Mutations in a nanobody modelled against a DUF86 domain-containing protein

A tryptophan on one helix marked the binding site on the DUF86 domain-containing protein from Cruoricaptor ignavus. It lay beside a hydrophobic pocket bordered by charged residues. All structures and outcomes here were computed rather than measured, so every effect on binding is a prediction.

Target sequence: MKPEDEARLQHILDSADKILEIYSEVDFRKFSEDWRSQDLMIRHFEIIGEAAKHLSEELRNEYDDVEWRAVMGMRNLLIHQYFEVDVATVWNTVSWDLKPFKQKIEGILAKENKA

Starting nanobody sequence: QVQLVESGGGSVQAGGSLRLSCAASGNLSSTYVVGWFRQAPGKEREGVAALKPKEGSTYYADSVKGRFTVSLDNAKNTVYLQMNSLKPEDTALYYCAAGLEPGWGAPFLPRAYDYWGQGTQVTVSA

A model of the two together, with the target as the first chain:
């Protein structure tokens, strides 16, 4: 695995962990009333999408069980519409998309670092 | 080009059931997502249930979990919404939709959907 790809995967995990920290500290009701938590979560979703865009084609092709196009396209759907996006959709994206994705990224790093 | 036509709407008392159908002219199995949205008067359109045809994964709004079931019949090229234990707050115009492009949050983002039906009315009386 290229060092640049490993660093990008780690950046993805770091941002995913920040989203999950927010998700664990509040329930949906508190989240829906707290614009700071909303903005922080959306910003880290944006960071993840951008980092995935800079991963090598070779890495993305090797691990094609990850929906890379969905991750990279998130900016156009979720981020671009954040002023129009239902807060419930932002919240539910954590369980629908982020958590399964994080597990797959952790699996990639574990496989590539195996001795 | 995909055309979507909803049917199965109507009036029902609280606690009742309805099954909505959405017949498509194009191949739904090749879409990224198919789903149901609803809009009550004076409210924003909201996602209700969605399905990714390739994976079979299903997604539900919290307000309908355990009561509604989305399914796809590839042979009939039709998506269904089984609505059980209906409540007055489920009263709305229900739209079928299909989207081609991948994206996070896509199941309930209206902009992720390229094709929309004209809607079928569901009215739930107390």
């Amino acid at each position: 695995m290229k060092p640049e790809d490993e660093a990008r995967l780690q950046h993805i995990l770091d941002s995913a962990d920040k989203i999950l920290e927010i998700y664990s500290e509040v329930d949906f009701r508190k989240f829906s009333e707290d614009w700071r938590s909303q903005d922080l979560m959306i910003r880290h979703f944006e960071i993840i999408g951008e980092a995935a865009k800079h991963l090598s084609e070779e890495l993305r092709n090797e691990y094609d069980d990850v929906e890379w196009r969905a991750v990279m396209g998130m900016r156009n759907l979720l981020i671009h519409q954040y002023f129009e996006v239902d807060v419930a959709t932002v919240w539910n994206t954590v369980s629908w998309d982020l958590k399964p994705f994080k597990q797959k990224i952790e699996g990639i790093l574990a496989k590539e670092n195996k001795a | 080009q995909v055309q979507l036509v909803e049917s199965g709407g109507g009036s029902v008392q609280a606690g009742g059931s309805l099954r909505l159908s959405c017949a498509a002219s194009g191949n739904l199995s090749s879409t990224y997502v198919v789903g149901w949205f609803r809009q009550a008067p004076g409210k924003e359109r909201e996602g209700v249930a969605a399905l990714k045809p390739k994976e079979g994964s299903t997604y539900y709004a919290d307000s309908v979990k355990g009561r509604f079931t989305v399914s796809l019949d590839n042979a009939k090229n039709t998506v269904y919404l089984q609505m059980n234990s209906l409540k007055p707050e489920d009263t709305a115009l229900y739209y079928c939709a299909a989207g081609l492009e991948p994206g996070w949050g896509a199941p309930f983002l209206p902009r992720a959907y390229d094709y929309w039906g004209q809607g079928t009315q569901v009215t739930v009386s107390a």

Residues were numbered sequentially along each chain, not by an antibody scheme. The target's tryptophan, W96, lay against binder residues Y59 in CDR2 and F108 in CDR3. The binder's W104, also in CDR3, filled the pocket formed by target F45, A70, V71, M74, T93, D97, L98 and F101. Binder K52 and E101 formed salt bridges with target E67 and R69, respectively. Each mutant was compared with the parent sequence, meaning the best design up to that point.

The mutation L109->M changed a CDR3 leucine that rested on target L77 and T89. The mutant was predicted to bind more strongly than the parent sequence and replaced it. Methionine touched the same two residues, and binder Y32 lost its hydrogen bond to target E67, so the contacts did not explain the gain.

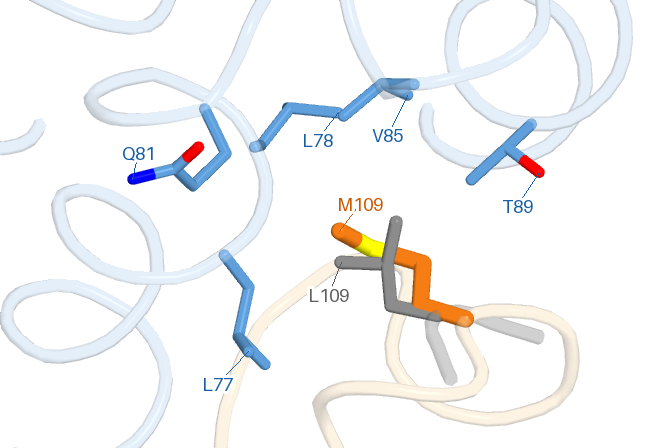
L109->M is shown near target L77, V85 and T89, with the old side chain gray, the new one orange and target residues blue. Here and below, any dashes link polar atoms that lie close in one sampled model; only those that persist from model to model count as bonds in the text.

A50->P/P53->T/G103->I altered two CDR2 residues without stable target contacts and a CDR3 glycine that grazed target A70, G73, M74 and L77. Predicted affinity stood below that of the parent sequence. I103 reached target L77, but P50 and T53 made no lasting contact. Binder W104 lost its backbone hydrogen bond to target A70, and binder A112 left L77. These losses may have outweighed the added packing, though no single mutation could be blamed.

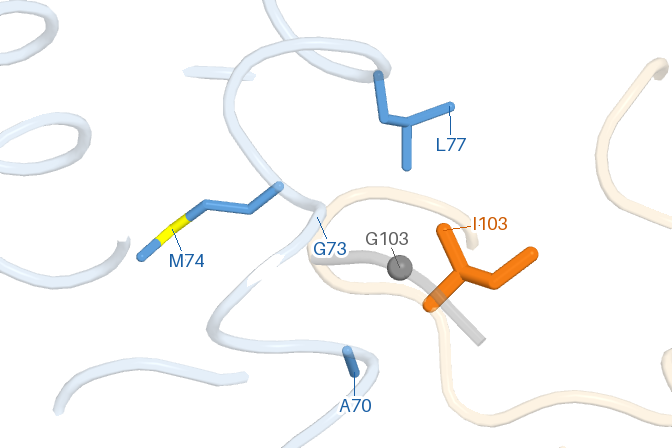
G103->I is shown with target A70, G73, M74 and L77.

R111->F replaced a CDR3 arginine that formed a salt bridge with target E84. In the predictions, this binder underperformed the parent sequence. The phenylalanine found no steady partner, and binder A112 lost contact with target L77. A charge pair had apparently been given up with nothing in return.

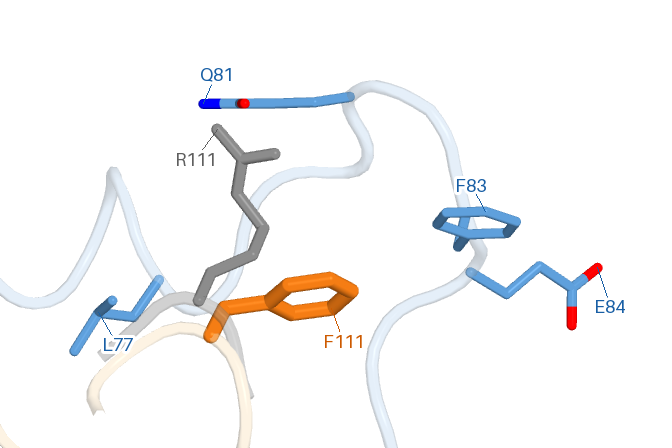
R111->F is shown with target L77, Q81, F83 and E84.

G99->L added a side chain at a CDR3 position with no persistent target contact. In terms of predicted binding, it was a large step backward from the parent sequence. The mutant could not be placed reliably on the target. Leucine may have disturbed the shape of the loop in this sequence background.

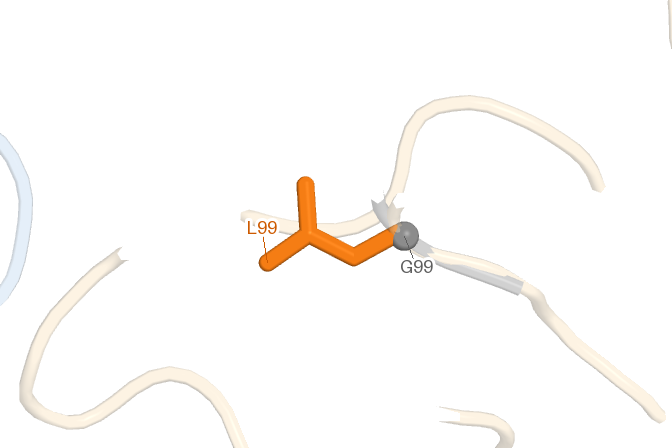
G99->L is overlaid on the parent's pose, with no target residue near enough to draw.

A112->I enlarged a CDR3 alanine that sat against target L77. Next to the parent sequence, the mutant was predicted to bind far worse. Its binding orientation was uncertain, and one possible cause was a lack of room for a branched side chain.

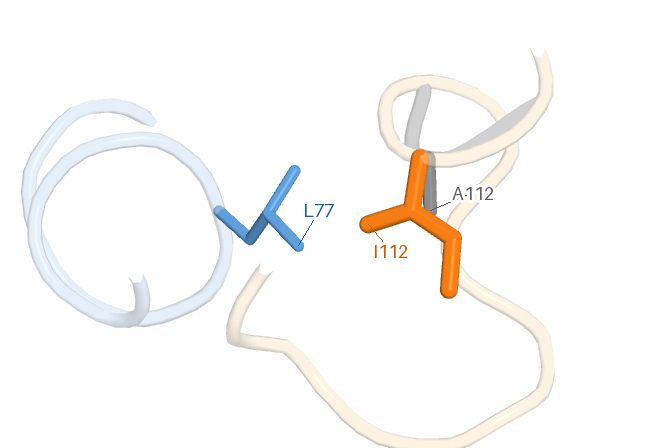
A112->I is overlaid on the parent's pose beside target L77.

G103->I/R111->F changed both the glycine that skimmed target A70, G73, M74 and L77 and the arginine paired with target E84. The computed result pointed to a gain in affinity, and this mutant became the parent sequence, retaining M109. I103 packed against target G73, M74 and L77, while F111 lay on L77, Q81 and E84. Binder Y32 regained its hydrogen bond to target E67 and packed against it, although binder A112 left L77. Because R111->F alone had been unfavorable, isoleucine probably helped to seat the ring, with both side chains gathering around target L77.

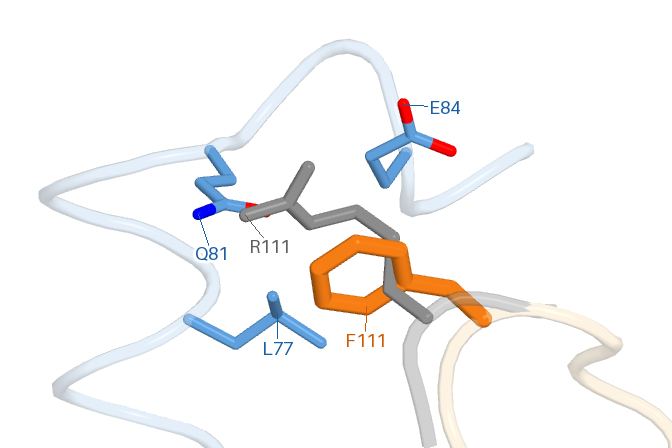
R111->F is shown in the double mutant with target L77, Q81 and E84.

P53->T/M109->L/F111->R changed a noncontacting proline, the methionine on target L77 and the phenylalanine on L77, Q81 and E84. The mutant was predicted to bind much less strongly than the parent sequence. T53 and L109 held no stable contacts, and R111 only brushed L77 and Q81. The binder shifted, bringing its A50 and K52 onto target W96 and its E55 into a salt bridge with target K104, while its Y32 and P102 lost target E67 and R69. Weaker packing around L77 may have allowed the slip.

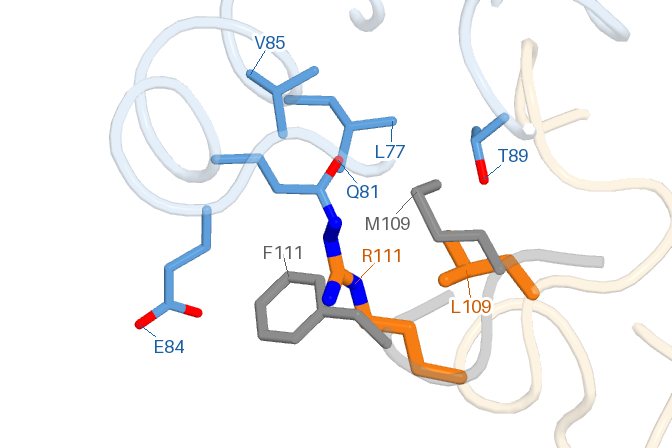
F111->R and M109->L are shown with target L77, Q81, E84, V85 and T89.

K52->S/P107->L/F111->N replaced the lysine bridging target E67 and D97, a CDR3 proline on target W96 and the phenylalanine on target L77, Q81 and E84. Computed affinity stood far below that of the parent sequence, and no dependable complex emerged. Serine could not supply the lysine's positive charge, a plausible cost that was inseparable from the other two changes.

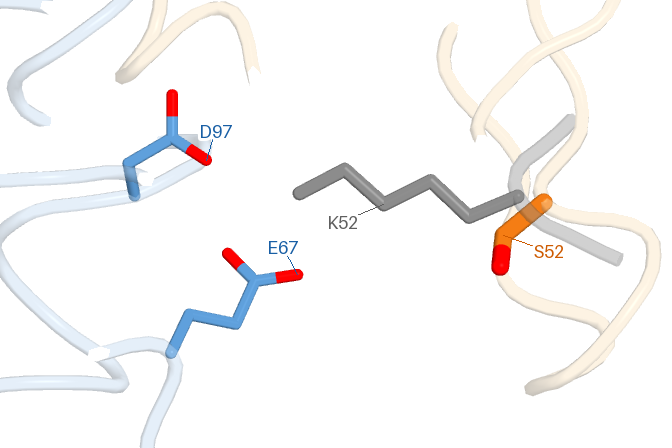
K52->S is overlaid on the parent's pose with target E67 and D97.

E55->D shortened a CDR2 glutamate that lay close to the like-charged target E67. The modelled binder underperformed the parent sequence by a wide margin. D55 had no steady contact, and binder K52 lost its salt bridge to E67. Binder P102 and I103 also came away from target R69 and M74, respectively. Any relief of repulsion seemed to be outweighed by disruption elsewhere.

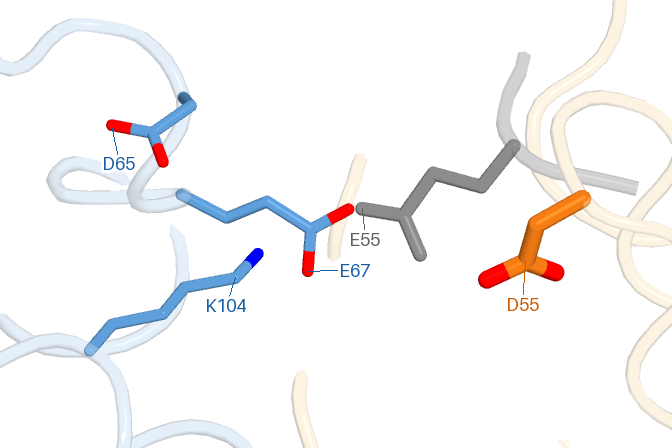
E55->D is shown with target D65, E67 and K104.

P102->Y/G105->Y/F111->R altered three CDR3 residues: a proline on target R69 and A70, a glycine whose backbone hydrogen-bonded to target D97, and the phenylalanine on target L77, Q81 and E84. For predicted binding, this was a major setback relative to the parent sequence. The complex was poorly defined, perhaps because two bulky rings flanking binder W104 hindered its entry into the pocket.

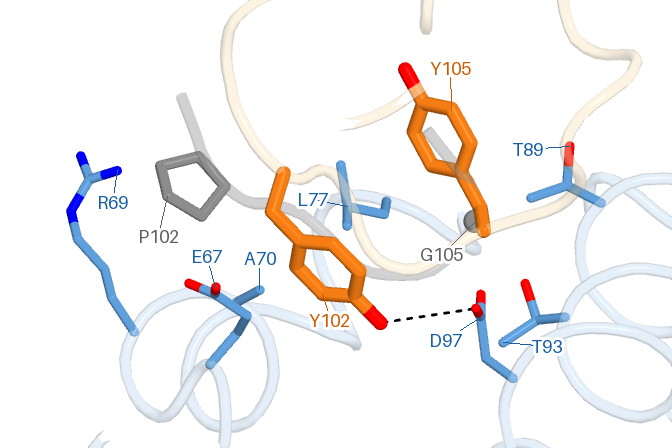
G105->Y and P102->Y are shown with target residues including R69, A70, T93 and D97.

I103->V/G105->R/P107->Y changed the isoleucine on target G73, M74 and L77, the glycine bonded to target D97 and the proline on target W96. Compared with the parent sequence, the mutant was expected to bind far worse. No trustworthy placement was found. This stretch of CDR3 may have depended on glycine and proline for its shape, although neither was tested alone.

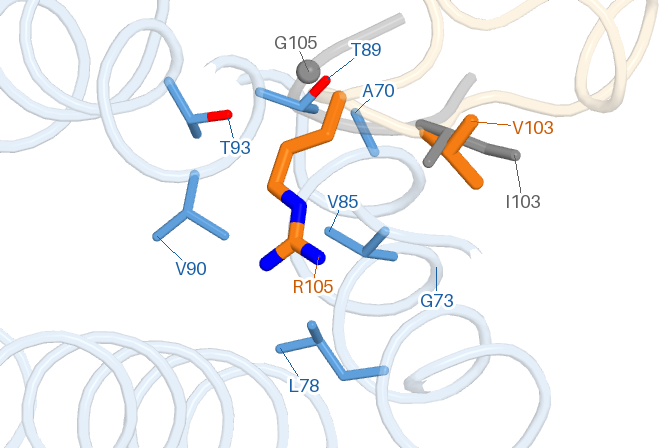
G105->R and I103->V are shown with target residues including A70, G73, T89 and T93.

A50->P, taken alone, replaced a CDR2 alanine that had no steady target contact. The prediction indicated a large loss of affinity relative to the parent sequence. With the binder's position unresolved, there were no contacts to explain it. Proline restricts the backbone and removes an amide hydrogen, which may have strained CDR2 in this background.

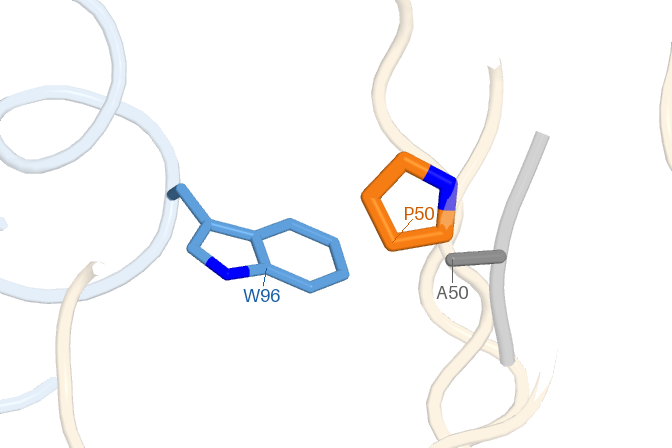
A50->P is shown beside target W96.

Y59->M/I103->N/M109->L replaced the tyrosine on target W96, the isoleucine on target G73, M74 and L77, and the methionine on L77. The mutant was predicted to bind much more weakly than the parent sequence. M59 packed against target N92 and W96, but N103 and L109 made only glancing contacts. The binder moved, its A50 and K52 meeting W96, while K52 lost target E67 and P102 lost target R69 and A70. A polar asparagine probably suited the hydrophobic patch poorly, though its effect was not isolated.

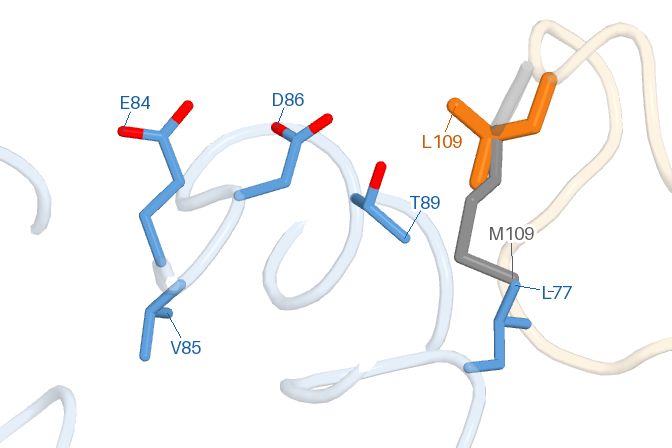
M109->L is shown with target L77, E84, V85, D86 and T89.

Y32->H/I103->P/P107->T changed the CDR1 tyrosine that hydrogen-bonded to and rested on target E67, the isoleucine on target G73, M74 and L77, and the proline on target W96. Modelled affinity fell far below that of the parent sequence. No reliable binding mode remained, possibly because three separate contact points had been disturbed at once.

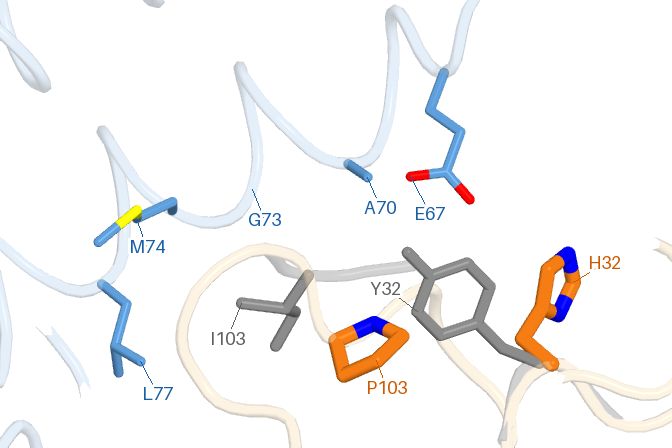
I103->P and Y32->H are overlaid on the parent's pose with target E67, A70, G73, M74 and L77.

A50->P/G99->L/M109->L changed two residues without stable target contacts and the methionine on target L77. This binder was predicted to outperform the parent sequence by a wide margin and was kept. P50 packed against target W96, and L109 against target L77, V85 and T89, while L99 still had no steady contact. Binder K52 also met W96, the backbone of binder T58 hydrogen-bonded to it, and binder Y32 reached target A70. In exchange, binder I103, G105 and F111 lost their respective contacts with target M74, D97 and L77. A50->P alone had been strongly unfavorable, as had G99->L in an earlier parent. The mutations therefore probably acted together, perhaps by resettling the loops around W96.

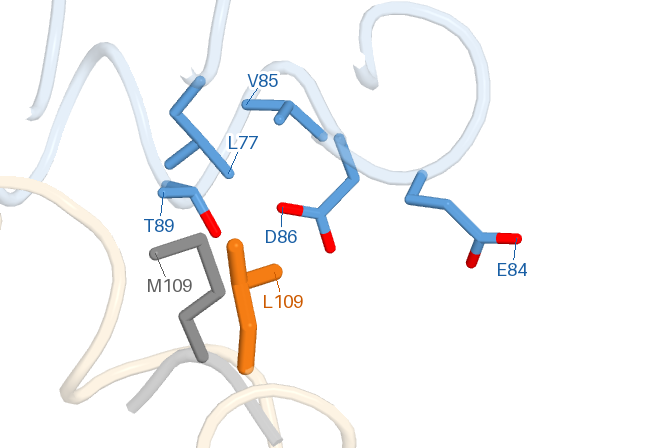
M109->L is shown in this triple mutant with target L77, V85 and T89.

This last mutant was the best design overall, with a confidently modelled interface and far better predicted binding than the starting nanobody. It carried A50->P/G99->L/G103->I/R111->F, position 109 having returned to leucine.

Final sequence: QVQLVESGGGSVQAGGSLRLSCAASGNLSSTYVVGWFRQAPGKEREGVAPLKPKEGSTYYADSVKGRFTVSLDNAKNTVYLQMNSLKPEDTALYYCAALLEPIWGAPFLPFAYDYWGQGTQVTVSA

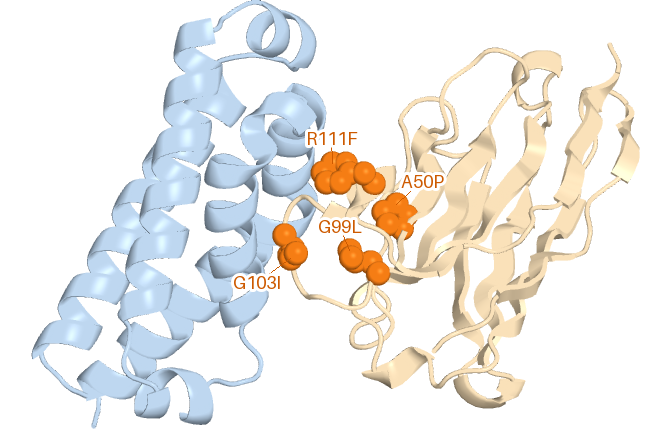
The final complex is shown with the target pale blue, the binder pale orange and side chains that differ from the start as orange spheres.

Overall, the predictions favored a hydrophobic CDR3 bordered by complementary charges. Binder W104, which was never mutated, filled the central pocket. Aliphatic side chains at binder positions 103 and 109 covered target L77, and an aromatic ring at 111 lay along target Q81 and E84, favored only alongside I103. Binder prolines 50 and 107 and the aromatic Y59 and F108 surrounded target W96. At the edges, the binder's positive K52 paired with target E67 and D97, its Y32 hydrogen-bonded to E67, and its negative E101 paired with target R69.

The predictions disfavored isoleucine at binder position 112 and aspartate at 55. They also disfavored combinations that put bulky residues at 102 or 105, made 103 polar, or removed K52 or P107. Proline at 50 and leucine at 99 were best avoided singly, and were favored only together, in a binder with leucine at 109.